Researcher: The target is a bacterial CMP deaminase: MNDKWDFRFLDVAQSISKWSKDPSTKVGAVIVDNNRRIVSTGYNGFPRLVEDAAERYNNRDEKLEMIIHGEINAIVFAKRDLADCTLYTYPLMPCSRCAAIVIQAGITRVVAPDHRINKQFERWNRSFDRSREMFREAGVAVDLIPFELYNQCT

The starting nanobody is: QVQLVESGGGLVQPGGSLRLSCAASGSGAIFFDMGWYRQAPGEQRESVASMNLAGKIRYADSVKGRFTISRDNAKNTVALQMNSLKPEDTAVYYCHALAVLRGLLDEYWGQGTQVTVSS

Co-folded model of the target and the binder:
Amino acid sequence: MNDKWDFRFLDVAQSISKWSKDPSTKVGAVIVDNNRRIVSTGYNGFPRLVEDAAERYNNRDEKLEMIIHGEINAIVFAKRDLADCTLYTYPLMPCSRCAAIVIQAGITRVVAPDHRINKQFERWNRSFDRSREMFREAGVAVDLIPFELYNQCT
Amino acid sequence: QVQLVESGGGLVQPGGSLRLSCAASGSGAIFFDMGWYRQAPGEQRESVASMNLAGKIRYADSVKGRFTISRDNAKNTVALQMNSLKPEDTAVYYCHALAVLRGLLDEYWGQGTQVTVSS
């Protein structure tokens, strides 16, 4: 595990998250193989070719029905086997619904900012606890790092 | 091939200002984080300032309030405005970038430009 490169890939995920049109939580995801090669990226948004209108993002019920989470977009866009890949997500680890899909995709390691140091995400703690439980049972390594507390290390 | 070219270094009196500029090139490369490191004689290379593709900025504590980083994403250029320069700022300044080329994320360095603050 190389902490320098984990921070760098989370920084890439943060950059990608800003492409999301979601007015609430903008999520970026990066899937990486063992050689620092980016296999796929994703951010939360409506499916491609679906009308991407701001009015839909601002209507909570409509948004929640149509939106695809960033990590799910990254998995779908990969178009390949994801065995032994690492998933980086920003600003949060996968929720419980997404964690199940991450496991089924064959991903063996997840890296995300440590949500427990940021109170604005406390309402998601139950879902993240469930995610960690499933990851532990499936043998998926989870590394929660203090990304928001660090200045650039190198 | 990725190439970073710095300019703008030189000799300046304490309290003076300099502006460093860096142009990044590389067919097919996407530049994520871009910024500046520096290395004084006998010291390790240290981060000075950076800005990622989404606009998040980081400064070393020693330069906050005196240095300002700016970036043009369309041209892949990054600049460092250095005000209120001190003798302690004397160093070789290197442009640094994290870029993806053919799917591989790696770091890239410029050749360095000397900044000397002489009392």

Numbering each chain sequentially, where does the nanobody sit?

Modeller: Against a helical stretch of the target from Lys4 to Lys18 and a loop around Arg36 to Ile38. The binder's CDR1 and CDR2 meet the helix, while CDR3 reaches both helix and loop. All structures and outcomes here are model predictions, not laboratory measurements.

Researcher: What do D33F, N52D and R58K do together?

Modeller: Predicted affinity falls sharply. In the parent sequence, Asn52 hydrogen-bonds to target Asp11, Gln14 and Ser15, and Arg58 forms a salt bridge with that aspartate. Removing CDR1's Asp33 takes one negative charge away from target Asp11, but Asp52 would bring another. That may hurt, though the candidate cannot be placed reliably.

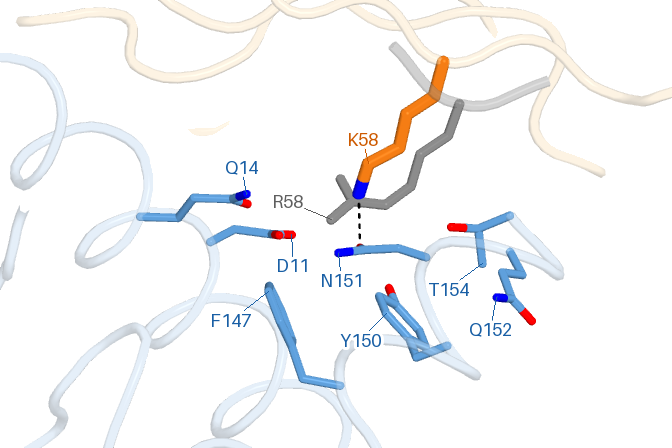
R58K near target Asp11 and Gln152, with the old side chain gray, the new one orange and target residues blue. Each close-up shows one of several predicted models, with close polar atoms joined by dashes; the text counts only contacts that most of the models share.

Researcher: And L98F with R102N, in CDR3?

Modeller: The pair is predicted to weaken binding greatly. Leu98 rests against target Arg8, and the backbone of Arg102 hydrogen-bonds to target Arg37. With no dependable structure for the candidate, the cause is unclear.

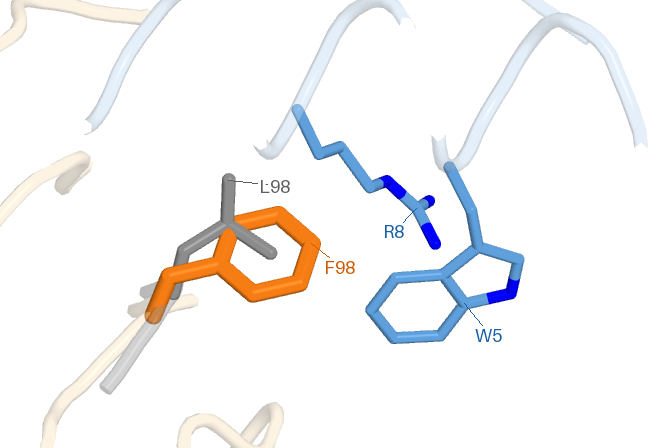
L98F beside target Trp5 and Arg8.

Researcher: L98D alone?

Modeller: Predicted affinity is essentially unchanged, so the parent sequence stays. Aspartate trades packing for a salt bridge with target Arg8, and other CDR3 residues gain packing. However, CDR2 loses its hydrogen bond to target Ser15 and salt bridge to target Glu148, perhaps cancelling the gain.

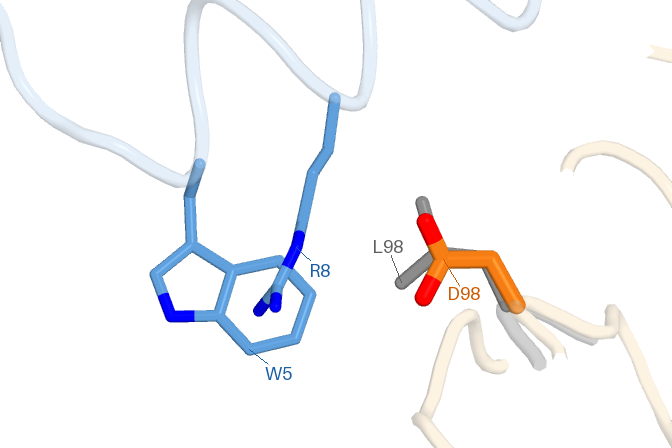
L98D beside target Trp5 and Arg8.

Researcher: What about Y59N with G103A?

Modeller: The predicted effect is positive, and this becomes the parent sequence. Position 59, in CDR2, has no lasting target contact either way. Ala103 keeps glycine's backbone hydrogen bond with target Ile38, and neighbouring Leu104 now lies against target Arg37. Alanine may steady CDR3, but the two replacements' contributions cannot be separated.

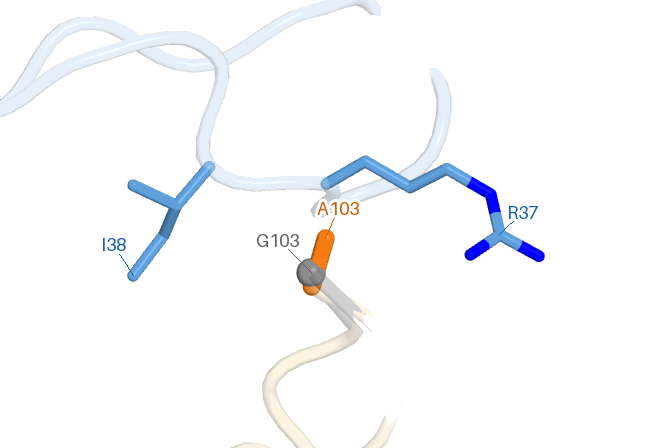
G103A next to target Arg37 and Ile38.

Researcher: F32I, L53Y and A54E?

Modeller: That candidate is far inferior by the score, and its placement is uncertain. In the parent sequence, Phe32 of CDR1 covers target Val12 and Ser15. In CDR2, Leu53 grazes that serine, and Ala54 fits against it and target Lys18. Glutamate could pair with the lysine, but larger side chains may crowd the helix, and isoleucine lacks phenylalanine's flat face.

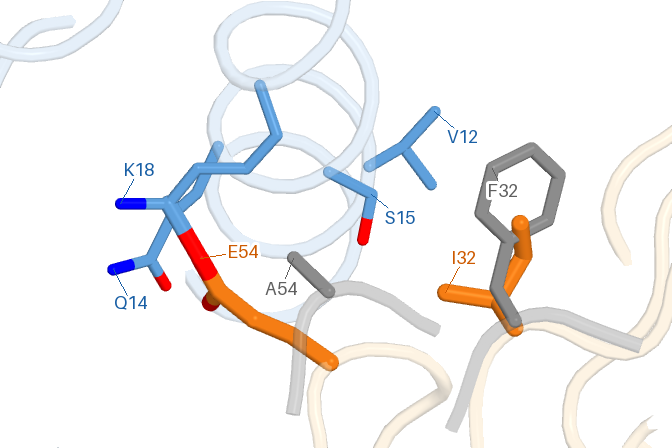
A54E and F32I by target Val12, Ser15 and Lys18.

Researcher: How about K56L, L98F and R102G?

Modeller: Predicted affinity rises, and all three are carried forward. Lys56 in CDR2 only brushes the target, whereas Leu56 settles against target Tyr150, a suitable nonpolar partner. Leu98 touches target Trp5 and Arg8; Phe98 spans target Arg8 and Asp11. Gly102 keeps the backbone bond to target Arg37, which evidently needs no arginine side chain. No single replacement can be credited, but Phe98 is tolerated here, so its earlier showing may reflect Asn102 or the different parent sequence.

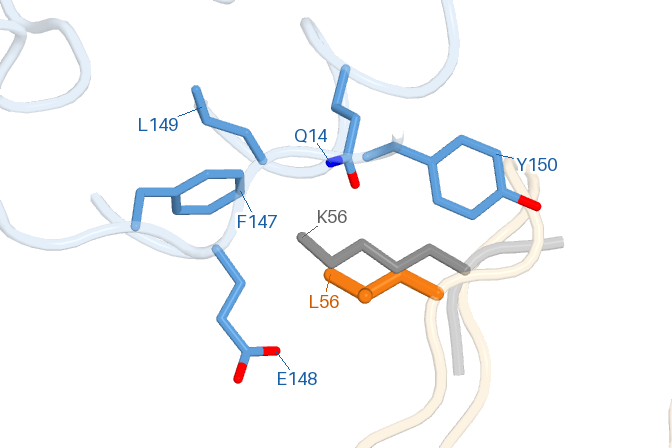
K56L near target Phe147, Glu148 and Tyr150.

Researcher: F32L, I57V and L104F?

Modeller: These conservative replacements give a much poorer predicted binder, with no trustworthy pose. Ile57 in CDR2 makes no steady contact, so suspicion falls on losing Phe32's ring over target Val12, or on adding bulk where Leu104 meets target Arg36 and Arg37.

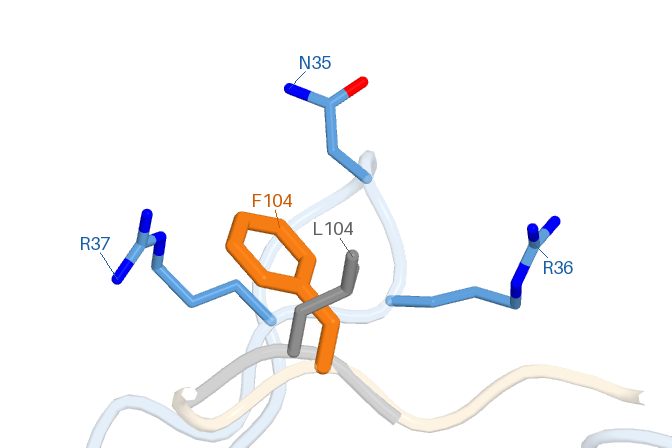
L104F by target Asn35, Arg36 and Arg37.

Researcher: A103Y by itself?

Modeller: It is predicted to weaken binding. The backbone bond with target Ile38 survives, but the ring adds no contact. In CDR2, Ala54 gains target Tyr150 while Leu53 leaves target Ser15, suggesting that bulk at 103 shifts the nanobody's fit.

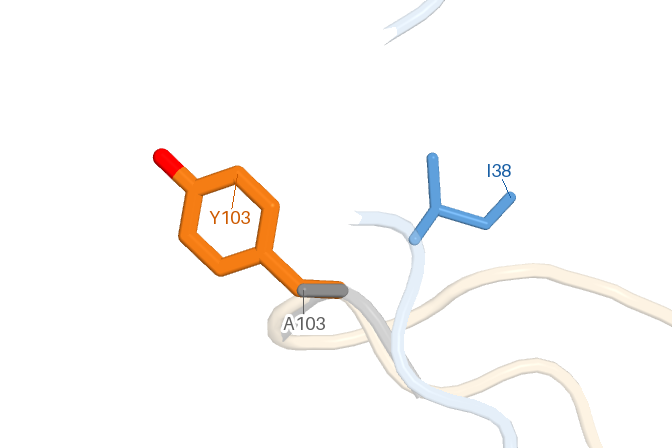
A103Y beside target Ile38.

Researcher: N52R with L53M?

Modeller: The predicted effect is strongly negative. Asn52 hydrogen-bonds to target Asp11 and Gln14, and Leu53 leans on target Ser15. Arginine complements the aspartate's charge but may be too long for this spot; the modelled complex is too uncertain to tell.

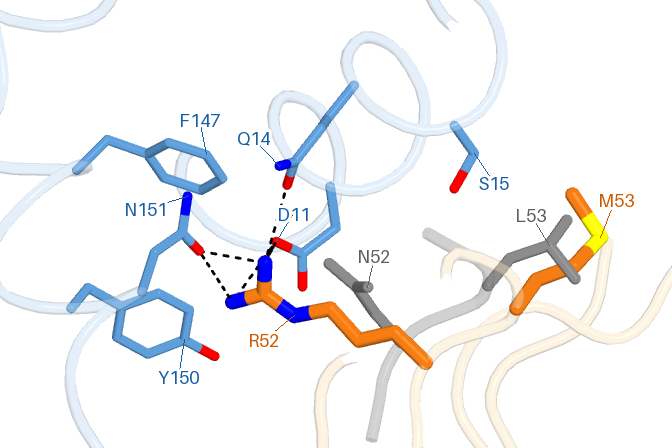
N52R and L53M near target Asp11, Gln14 and Ser15.

Researcher: R58L, F98Y and A103Y?

Modeller: This candidate is inferior by the score. Leu58 reaches target Tyr150 and Thr154 but gives up arginine's salt bridge with target Asp11 and contact with target Phe7. Tyr98 keeps its packing and adds a hydrogen bond to that aspartate, while CDR2 loses contacts with target Gln14, Ser15 and Lys18. Tyr103 retains its backbone bond but is unfavorable alone, so the lost salt bridge need not be the cause.

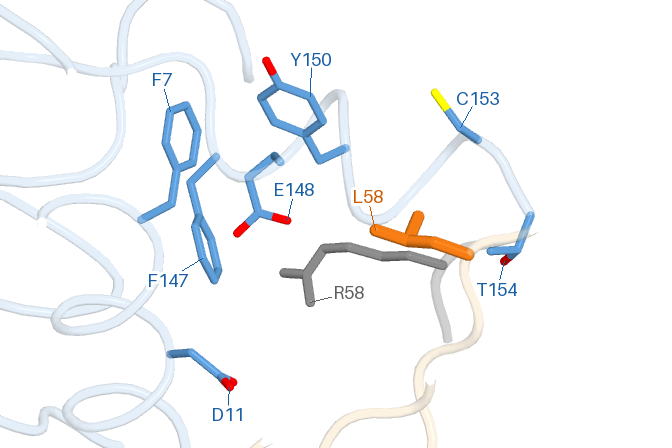
R58L among target Phe7, Asp11, Tyr150 and Thr154.

Researcher: What does D33N do?

Modeller: It is predicted to strengthen binding, and joins the parent sequence. Asp33 sits close to target Asp11, like charge against like. Asparagine is similar in size but neutral, and makes only glancing contact. The gain probably comes from relieved repulsion, and it occurs despite Leu53 losing contact with target Ser15.

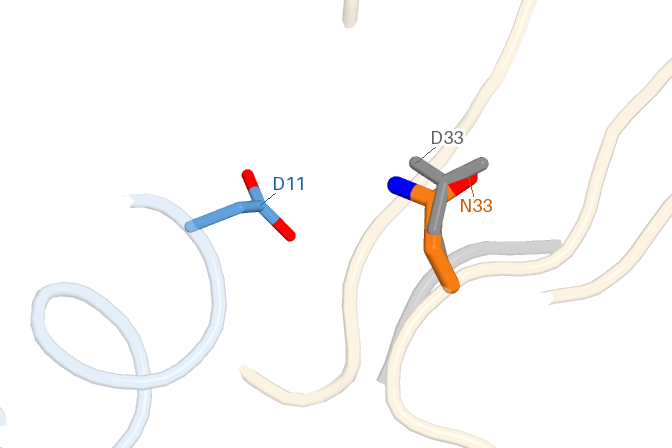
D33N beside target Asp11.

Researcher: N52R, R58K and L105M?

Modeller: Predicted affinity falls steeply, and no reliable pose emerges. The parent sequence's Leu105 nestles among target Trp5, Arg8, Phe9 and Val12, with its backbone bonded to target Arg36. Flexible methionine may fill that hollow less well, but the other two replacements also alter partners of target Asp11.

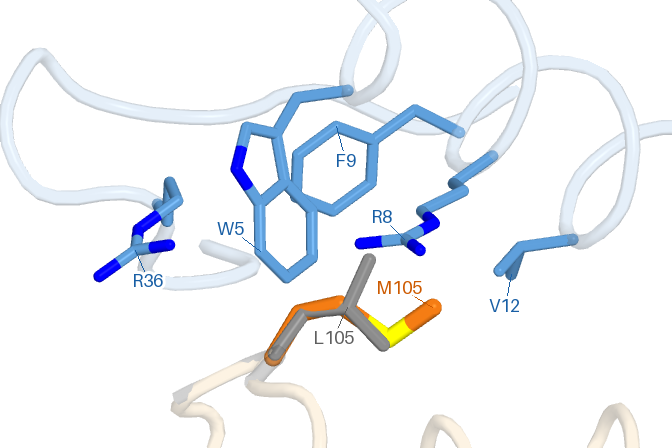
L105M among target Trp5, Arg8, Phe9, Val12 and Arg36.

Researcher: F32H, A103Y and L105R?

Modeller: The candidate is a far poorer predicted binder, with an uncertain position. Arginine would put charge into Leu105's largely nonpolar hollow, near target Arg8 and Arg36. Histidine offers target Val12 a more polar ring, and Tyr103 is already unfavorable. Each could contribute.

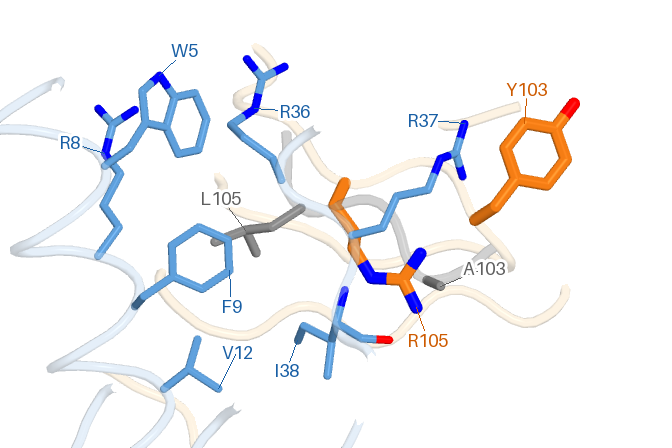
L105R and A103Y, laid onto the earlier design's pose, near target Trp5, Phe9, Arg36 and Ile38.

Researcher: F32Q with L105Y?

Modeller: By the score it is greatly inferior. Both residues that cover target Val12 change: glutamine is polar, and tyrosine may be too large for leucine's place. Without a dependable structure, that remains inference.

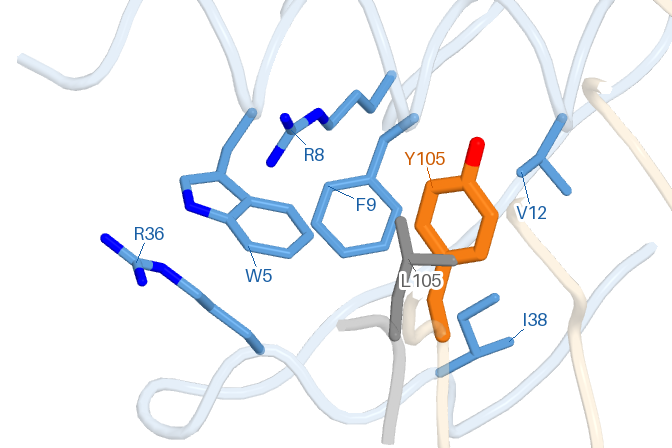
L105Y by target Trp5, Phe9 and Val12.

Researcher: N52D, G102P and L105K?

Modeller: The predicted effect is again heavily negative, and the pose unresolved. Asp52 could repel target Asp11, proline could distort the backbone that bonds to target Arg37, and Lys105 would bring charge against target Trp5 and Phe9.

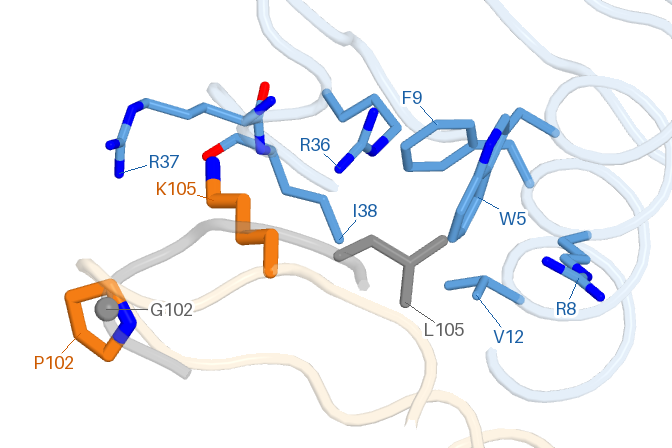
L105K and G102P, laid onto the earlier design's pose, near target Trp5, Phe9, Arg36 and Arg37.

Researcher: And F98D?

Modeller: Predicted affinity falls. Asp98 still touches target Arg8 and forms a salt bridge with it, but loses phenylalanine's contact with target Asp11. Aspartate only ties with leucine earlier, so this charge pair seems to offer no net advantage, and the ring's broader coverage appears more useful.

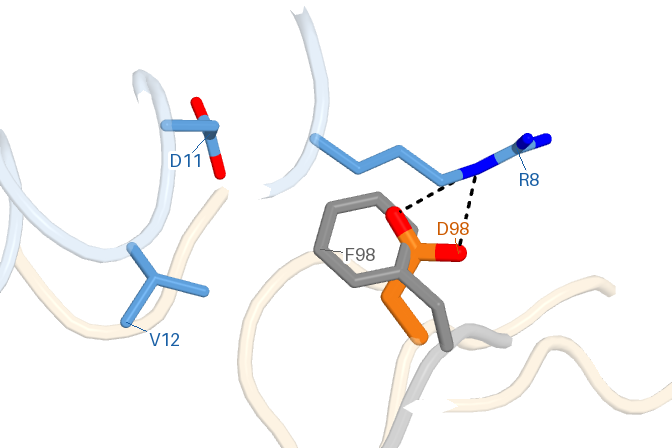
F98D near target Arg8, Asp11 and Val12.

Researcher: Which design comes out best overall?

Modeller: The one carrying D33N, K56L, Y59N, L98F, R102G and G103A. It is a far better predicted binder than the start, with a confidently modelled interface: QVQLVESGGGLVQPGGSLRLSCAASGSGAIFFNMGWYRQAPGEQRESVASMNLAGLIRNADSVKGRFTISRDNAKNTVALQMNSLKPEDTAVYYCHAFAVLGALLDEYWGQGTQVTVSS

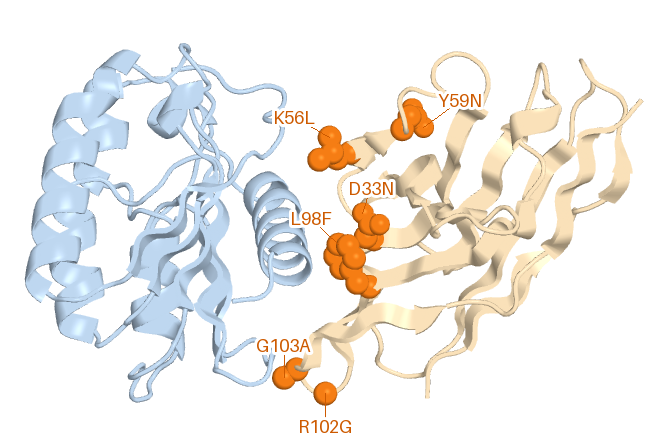
The final complex, with the target pale blue, the binder pale orange and side chains that differ from the start as orange spheres.

Researcher: So what does this target want from a binder?

Modeller: The predictions favor nonpolar cover for its helix: Leu105 among target Trp5, Phe9 and Val12, Phe32 over target Val12 and Ser15, and Phe98 across target Arg8 and Asp11. Small Ala54 and nonpolar Leu56 meet target Lys18 and Tyr150, respectively. Around target Asp11, they favor hydrogen bonding from Asn52, a salt bridge from Arg58 and neutral Asn33.

CDR3 holds the target's loop from Arg36 to Ile38 through backbone bonds, with small residues at 102 and 103 and packing from Leu104. The binder's Asp106 pairs with target Arg36, and its Glu107 with target Lys4 and Arg8, though neither is varied.

The predictions argue against aspartate at binder position 33, tyrosine at 103, and trading the ring at 98 for a salt bridge. Every candidate altering Phe32, Asn52 or Leu105 fares much worse, so these look worth preserving, although each changes only alongside other replacements.